The target is a bacterial anti-sigma factor antagonist.

Target sequence: MEGNILVIQVEEQRVDMVIARRFREMLAEQIKEHPRQIILDLTRASYFDSSALGALVAFLKDIRAYGGHLVLCNLSRSLLALLKLSKLDLLFDIKGSIEEAKSYMKSSVTG

Starting nanobody, numbered sequentially along the chain: QWQLVESGGGLVQAGGSLRLSCTASGFPHKLTAMGWYRQTAGNEREWVALISSEGETLYADSVKGRFTISRDNAKNTVYLQMNSLKPEDTAVYYCTAFQFDRETGEFNFYWGQGTPVTVSS

Co-folded model of the target and the binder:
Amino acid sequence: MEGNILVIQVEEQRVDMVIARRFREMLAEQIKEHPRQIILDLTRASYFDSSALGALVAFLKDIRAYGGHLVLCNLSRSLLALLKLSKLDLLFDIKGSIEEAKSYMKSSVTG
Amino acid sequence: QWQLVESGGGLVQAGGSLRLSCTASGFPHKLTAMGWYRQTAGNEREWVALISSEGETLYADSVKGRFTISRDNAKNTVYLQMNSLKPEDTAVYYCTAFQFDRETGEFNFYWGQGTPVTVSS
Repeated sequence: MEGNILVIQVEEQRVDMVIARRFREMLAEQIKEHPRQIILDLTRASYFDSSALGALVAFLKDIRAYGGHLVLCNLSRSLLALLKLSKLDLLFDIKGSIEEAKSYMKSSVTG
Repeated sequence: QWQLVESGGGLVQAGGSLRLSCTASGFPHKLTAMGWYRQTAGNEREWVALISSEGETLYADSVKGRFTISRDNAKNTVYLQMNSLKPEDTAVYYCTAFQFDRETGEFNFYWGQGTPVTVSS
């Protein structure tokens, strides 16, 4: 049942301070219609710096403001380590794959 | 107003050592982590080393085993001990800090002005 879940695939291999503003704008554009369930697929993103983390936090806040849910998946080991060091792993729902993220979102849907 | 004050950069011969320091002051809330990025000429800024307020460390592969980050919480100061320096370590090194408040959801990044390091062959 994918009709209510938006999957955003990050195509950039490197998200750093040079592109962080454009990255944040692209993410904001994807949720203009206020989708209730979003999966951010980070399979291709092998490098994030700390400036790019701000874009992720802004994205989560925008989604929560309209009652949406965000799950991150397919994080590299380095990105996961950066999130844990910054304690942002406690803020995000993180799953190993798109399939796990979809299952998690189905079990979290209120009835 | 917040400040990140960097020191310790300069010119050193290959194989030598330098120690960078960065002192944080004037921040309205406790910082979650501090560390360094660097930028070589003509290249993108890259992450080097980070340390959390609780002492957890993270290093880029290119510096692992040669650089050591440490923290003096009483002074709000982080240090980067750079040993076995190579010409490719030549860069402007930027102190960075970030702050996350789980209760308010605020997440902020801060950058120093950078300190040049030149490693001559």

All structures and effects on binding described here were computed predictions, not measurements.

## Candidate 1: T32I

There was reason to expect that T32I, in the nanobody's CDR1, would weaken binding. In the starting design, Thr32 rested against Ser86 in a helix of the target. With isoleucine there, the model could not place the nanobody reliably, so the new contacts were unknown. Both side chains branch close to the backbone, but isoleucine is larger and has no hydroxyl, which may have made it a poorer neighbour for a small polar residue. The starting design remained the parent.

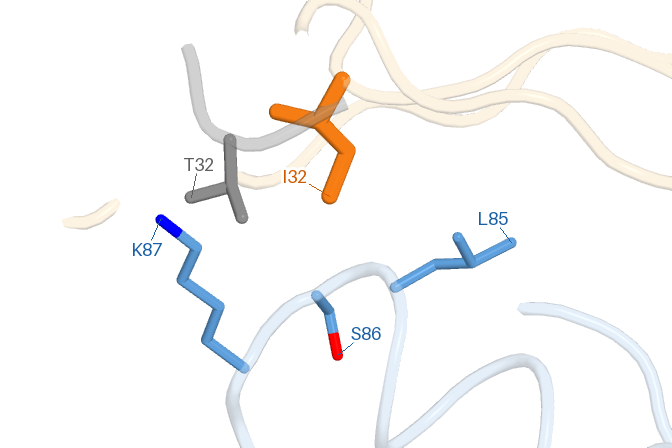
T32I beside target Leu85, Ser86 and Lys87, with the old side chain in gray, the new one in orange and the target's residues in blue. The close-ups each come from a single predicted structure, whose polar contacts are dashed; the description keeps to bonds found in a majority of the models.

## Candidate 2: I51Y

For I51Y, in CDR2, the model expected binding to fall. Ile51 had only grazed target Leu85, and the mutant had no dependable bound arrangement. So faint a contact did not explain the loss. This position usually faces into a nanobody's core, so a tyrosine may have disturbed the support for CDR2. The mutation was dropped.

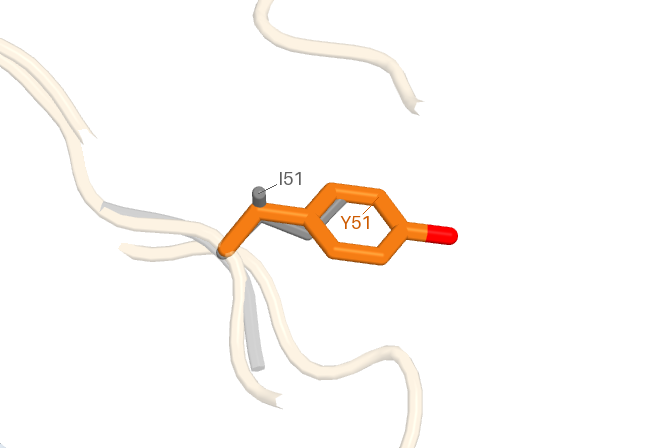
I51Y laid onto the parent's pose, with no target residue close enough to be drawn.

## Candidate 3: T32F and F98L

From what the model said, T32F in CDR1 together with F98L in CDR3 likely diminished binding. In the parent, Thr32 and Phe98 both met target Ser86, and Phe98 also reached target Ser50. The double mutant's placement was too uncertain to interpret. A new ring at position 32 could have crowded this area, or removing the ring at 98 could have left a gap, but the effects could not be separated. Neither mutation was kept.

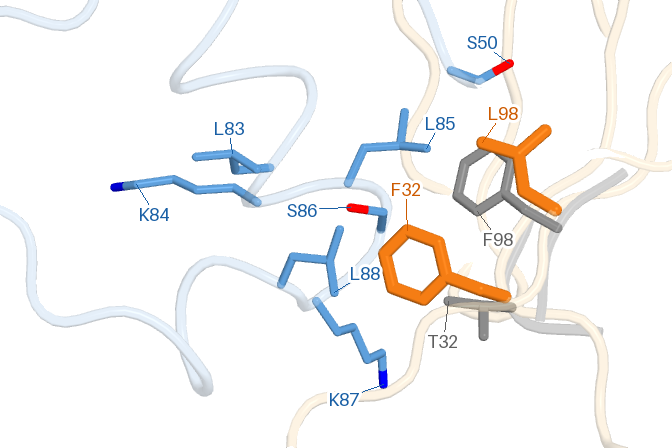
T32F and F98L laid onto the parent's pose, near target Ser50 and the stretch from Leu83 to Leu88.

## Candidate 4: R102Y and F109D

For the variant with R102Y and F109D, both in CDR3, predicted affinity rose relative to the parent. Arg102 had only brushed target Leu90, whereas Tyr102 lay against target Lys87 and hydrogen bonded to the backbone of Ser86 and Lys87. Phe109 had covered target Ser50 and Ser51, and Asp109 instead formed a hydrogen bond to Ser51. The nanobody's Phe100 also gained contact with target Val57.

Both changes made chemical sense, since tyrosine offers a flat surface along with a hydroxyl, and aspartate can accept a hydrogen bond from serine. This candidate alone could not assign the credit to either. Both were carried into the new parent.

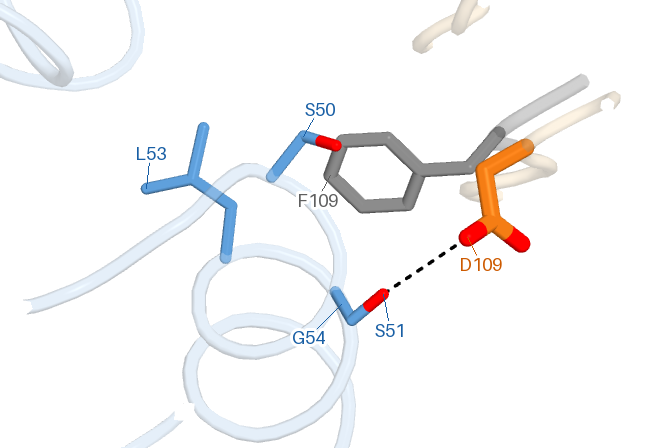
F109D beside target Ser50, Ser51, Leu53 and Gly54.

## Candidate 5: G105L

Stronger binding was expected from G105L, in CDR3. Having no side chain, Gly105 had made only glancing contact with target Val57 and Lys61. Leu105 settled against target Lys61 and Leu91, both in helices. The gain plausibly came from filling space between the hydrocarbon part of the lysine and the target's leucine, burying nonpolar surface that glycine could not cover. This candidate became the parent.

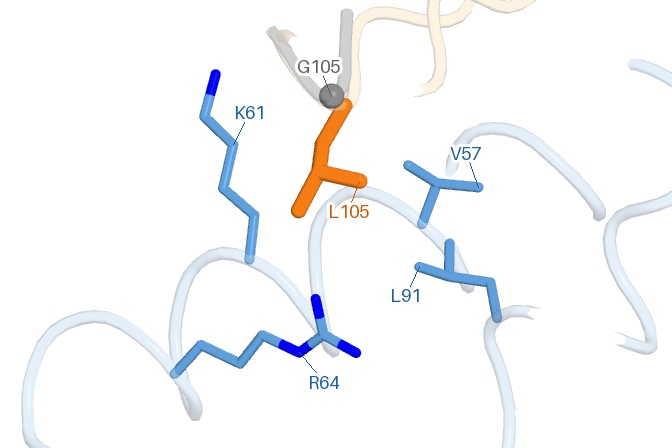
G105L among target Val57, Lys61, Arg64 and Leu91.

## Candidate 6: L58F

The model expected binding to fall with L58F, in CDR2. Leu58 had fitted against Ala81 and Leu82 on a target helix, and Phe58 kept only the contact with Ala81. A salt bridge appeared between the nanobody's Asp61 and target Arg77, but evidently did not compensate. A rigid, flat ring may have followed this helical surface less closely than the branched leucine did. The parent kept Leu58.

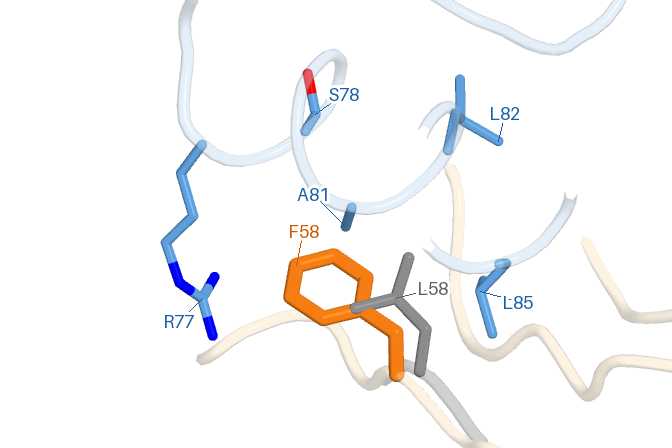
L58F near target Arg77, Ala81, Leu82 and Leu85.

## Candidate 7: F107R

According to the model, F107R in CDR3 likely diminished binding by a large margin. Phe107 had spread across a helical patch formed by target Ser50, Leu53, Gly54 and Val57. Arg107 gave that up for hydrogen bonds to the backbone and side chain of Ser50, and the nanobody's Phe98 lost its own contact with that serine.

A glycine in a helix leaves a shallow hollow, which suits an aromatic ring when nonpolar residues surround it. The new hydrogen bonds probably could not repay the cost of uncovering that patch and bringing a charge close to it. The mutation was rejected.

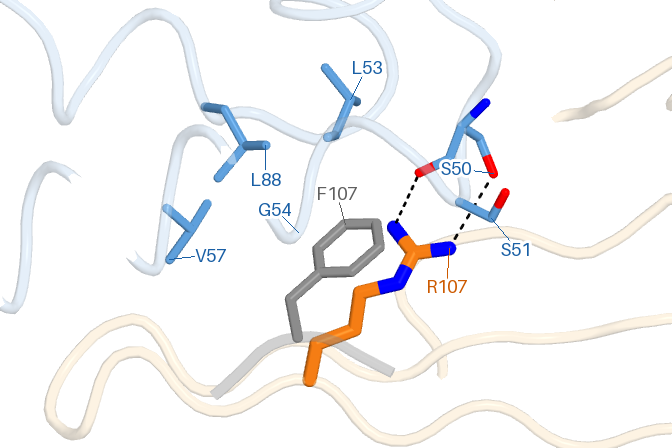
F107R facing target Ser50, Leu53, Gly54 and Val57.

## Candidate 8: S52I

For the S52I variant, in CDR2, predicted affinity fell far below the parent's. Ser52 had sat against target Leu85, and with isoleucine the model found no convincing way to dock the nanobody. A neighbouring leucine was therefore no guarantee that a hydrophobic side chain would help. The position may have needed a polar group, or lacked room for a branch so near the backbone. The parent was unchanged.

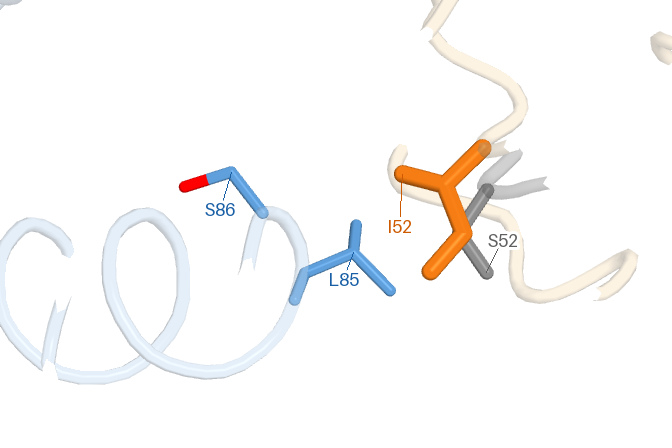
S52I beside target Leu85 and Ser86.

## Candidate 9: L105F and F107L

There was reason to expect weaker binding from L105F and F107L, which swapped two CDR3 side chains. Leu105 had touched target Lys61 and Leu91, while Phe105 left Leu91 and lay along Val57, Leu60, Lys61 and Arg64. Leu107 retained target Ser50 but lost Leu53, Gly54 and Val57. The nanobody's Asp109 also regained a hydrogen bond to target Ser51 that was absent from the current parent.

Given the result for F107R, losing the ring at 107 seemed the likelier cause, although neither mutation was tried alone. Both were set aside.

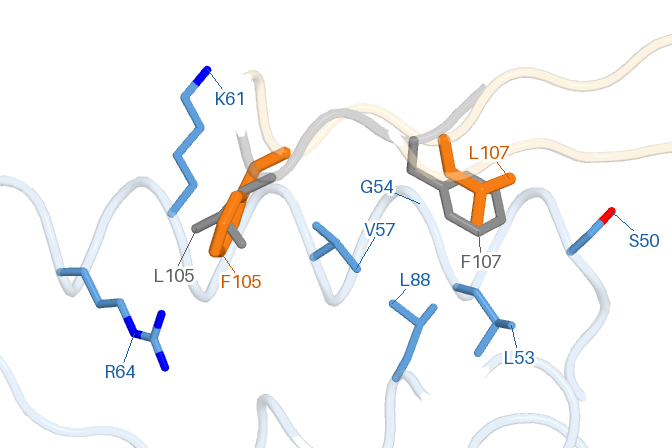
L105F and F107L alongside target Ser50, Leu53, Gly54, Val57, Lys61 and Arg64.

## Candidate 10: T32Y

For T32Y, in CDR1, the model expected binding to decline. Tyr32 preserved threonine's contact with target Ser86 and extended to Lys87. Elsewhere, however, the nanobody's Ser52 parted from target Leu85, its Phe98 from target Ser86, and its framework Trp111 from target Met17. Such scattered losses suggested that the large ring had shifted how the whole nanobody sat, outweighing the local gain. Thr32 stayed.

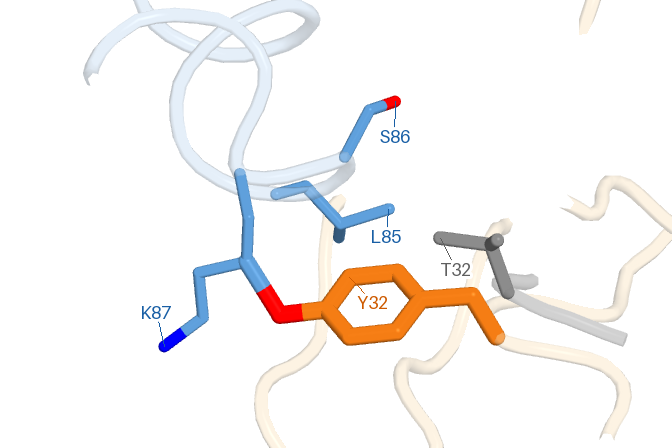
T32Y next to target Leu85, Ser86 and Lys87.

## Candidate 11: S52M

The model indicated that S52M, in CDR2, likely diminished binding severely. The parent's Ser52 touched target Leu85, but the mutant yielded no trustworthy complex for comparison. Methionine is flexible and unbranched, so branching alone could not account for both this result and S52I. Their shared feature, added nonpolar bulk with no polar group to replace the hydroxyl, was the more plausible problem. The mutation was discarded.

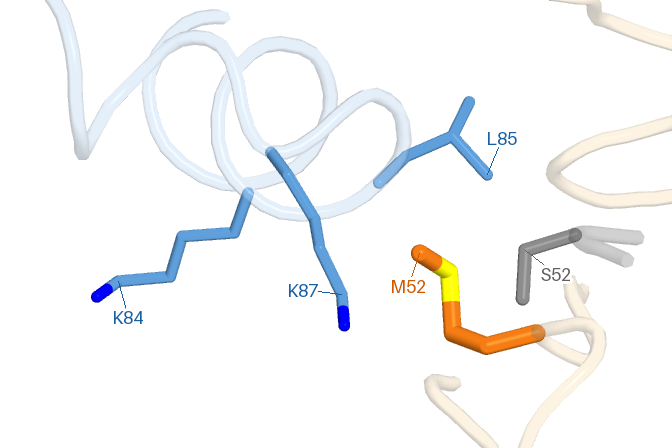
S52M near target Lys84, Leu85 and Lys87.

## Candidate 12: T32D and T57D

With T32D in CDR1 and T57D in CDR2, computed affinity fell relative to the parent. Asp32 lost threonine's contact with target Ser86 and found no consistent partner. Position 57 only skimmed target Leu85, before and after. Aspartate is costly to remove from water unless it gains a polar partner, and neither new side chain did. The visible loss was at position 32, but T57D could also have contributed. Neither was carried forward.

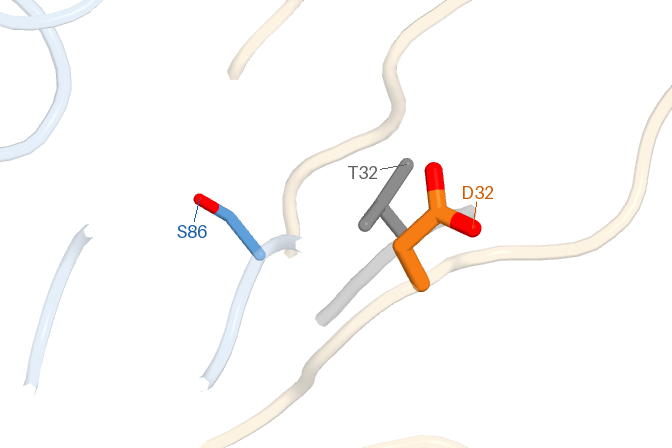
T32D shown with target Ser86.

## Candidate 13: F100I

The prediction gave reason to expect that F100I, in CDR3, would strengthen binding. Phe100 had reached target Val57, Leu88 and Leu91, whereas Ile100 met only Leu88. Nearby, the nanobody's Leu105 exchanged its contact with target Leu91 for one with Leu60. These contacts did not readily explain the gain, though a more compact hydrophobic residue may have let the loop settle with less strain. This candidate became the parent.

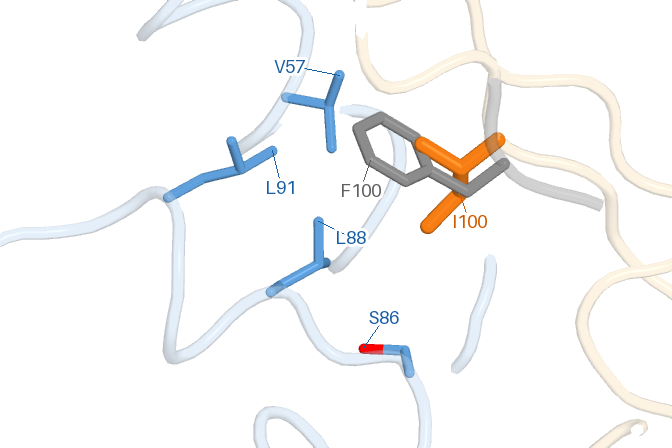
F100I among target Val57, Ser86, Leu88 and Leu91.

## Candidate 14: Y102R

For Y102R, which restored the original CDR3 residue, the model expected binding to hold about steady. Tyr102 had leaned on target Lys87 and Leu91 and hydrogen bonded to the backbone of Ser86. Arg102 lost that bond but kept the other contacts, perhaps through the hydrocarbon stretch of its side chain.

Tyrosine thus appeared dispensable in this parent. That hinted that F109D had mattered more in candidate 4, although the loop had changed since then. With no advantage to reverting, Tyr102 was retained.

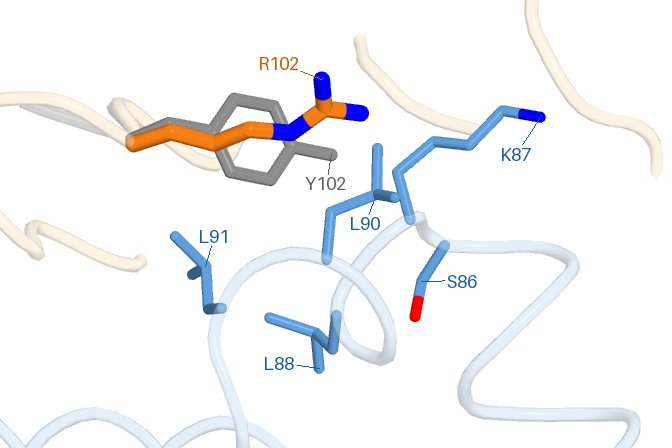
Y102R beside target Ser86, Lys87, Leu88, Leu90 and Leu91.

## Candidate 15: S52N

From what the model said, S52N in CDR2 likely enhanced binding. Asn52 maintained serine's contact with target Leu85 and added a hydrogen bond to that residue's backbone. In CDR3, Leu105 recovered its contact with target Leu91 as Tyr102 released it.

Asparagine is larger than serine, so the position could evidently accept some growth. The contrast with isoleucine and methionine suggested that the useful partner here was the polar backbone of target Leu85, which an amide could reach and satisfy. The mutation was carried into the new parent.

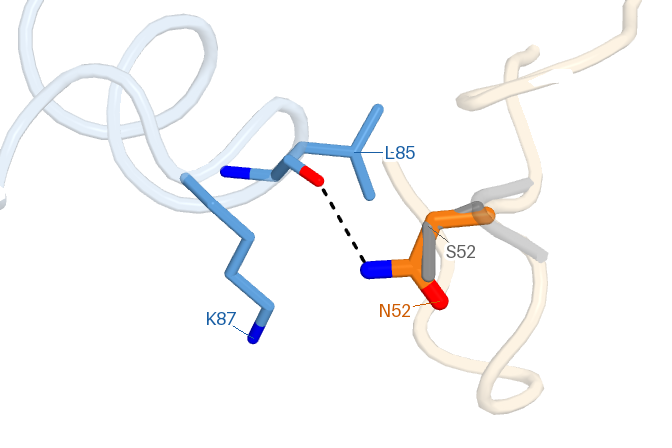
S52N next to target Leu85 and Lys87.

## Candidate 16: E106D

For the E106D variant, in CDR3, modelled affinity stayed about level with the parent's. Asp106 formed a salt bridge with target Lys61, as Glu106 had. The backbone of the nanobody's Thr104 gained a hydrogen bond to that lysine, while its Tyr102 lost contact with target Leu88. The flexible lysine presumably accommodated either length of acidic side chain. The parent kept Glu106.

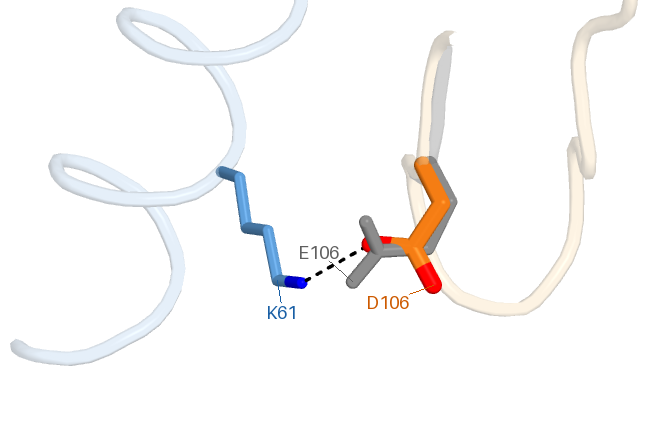
E106D shown with target Lys61.

## The final design

The best design overall was candidate 15, carrying S52N, F100I, R102Y, G105L and F109D. It was predicted to bind far better than the starting nanobody, and its interface was modelled with confidence.

Final sequence: QWQLVESGGGLVQAGGSLRLSCTASGFPHKLTAMGWYRQTAGNEREWVALINSEGETLYADSVKGRFTISRDNAKNTVYLQMNSLKPEDTAVYYCTAFQIDYETLEFNDYWGQGTPVTVSS

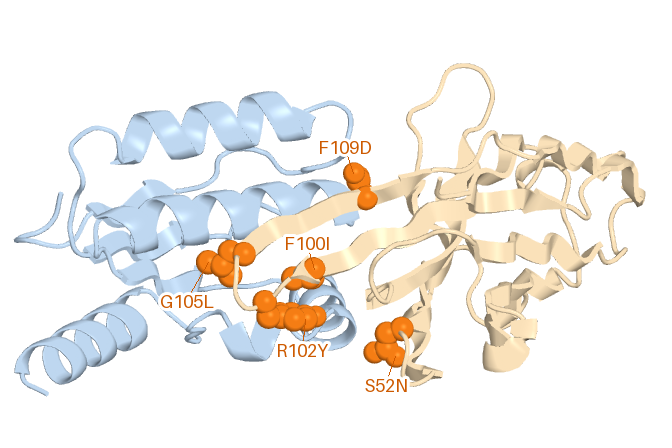
The whole final complex, with the target in pale blue, the nanobody in pale orange and the side chains that differ from the start as orange spheres.

## What the target wanted from a binder

The predictions favored a CDR3 that covered the target's helices with well-fitted hydrophobic side chains. That meant an aromatic ring at 107 over target Ser50, Leu53 and Gly54, a leucine at 105 against target Leu60, Lys61 and Leu91, and a compact isoleucine at 100 against target Leu88. Aspartate at 109 came in with a predicted gain, but it was never tested alone and its bond to target Ser51 was absent from the final model.

Around target Leu85 and Ser86, the predictions favored modest polar side chains, with asparagine at 52 bonding to the target backbone and threonine retained at 32. Leucine was preferred to phenylalanine at 58. There was more freedom at 102, where tyrosine and arginine fared alike, and at 106, where either acid paired with target Lys61.

Other contacts in the final model were never probed. The nanobody's Glu54 and Glu56 formed salt bridges with target Lys87, and its Leu50 touched target Leu85. Its framework residues Tyr37, Glu44, Arg45, Trp47 and Trp111 engaged a surface made of target Arg14, Met17, Tyr47, Asp49 and Ser50.

The predictions most strongly disfavored nonpolar bulk at 52 and arginine in place of the ring at 107. They also went against tyrosine at 51 and every candidate that replaced Thr32. Across the series, a new hydrogen bond or salt bridge did not guarantee better predicted binding, particularly when it came at the expense of the close fit at 58 or 107.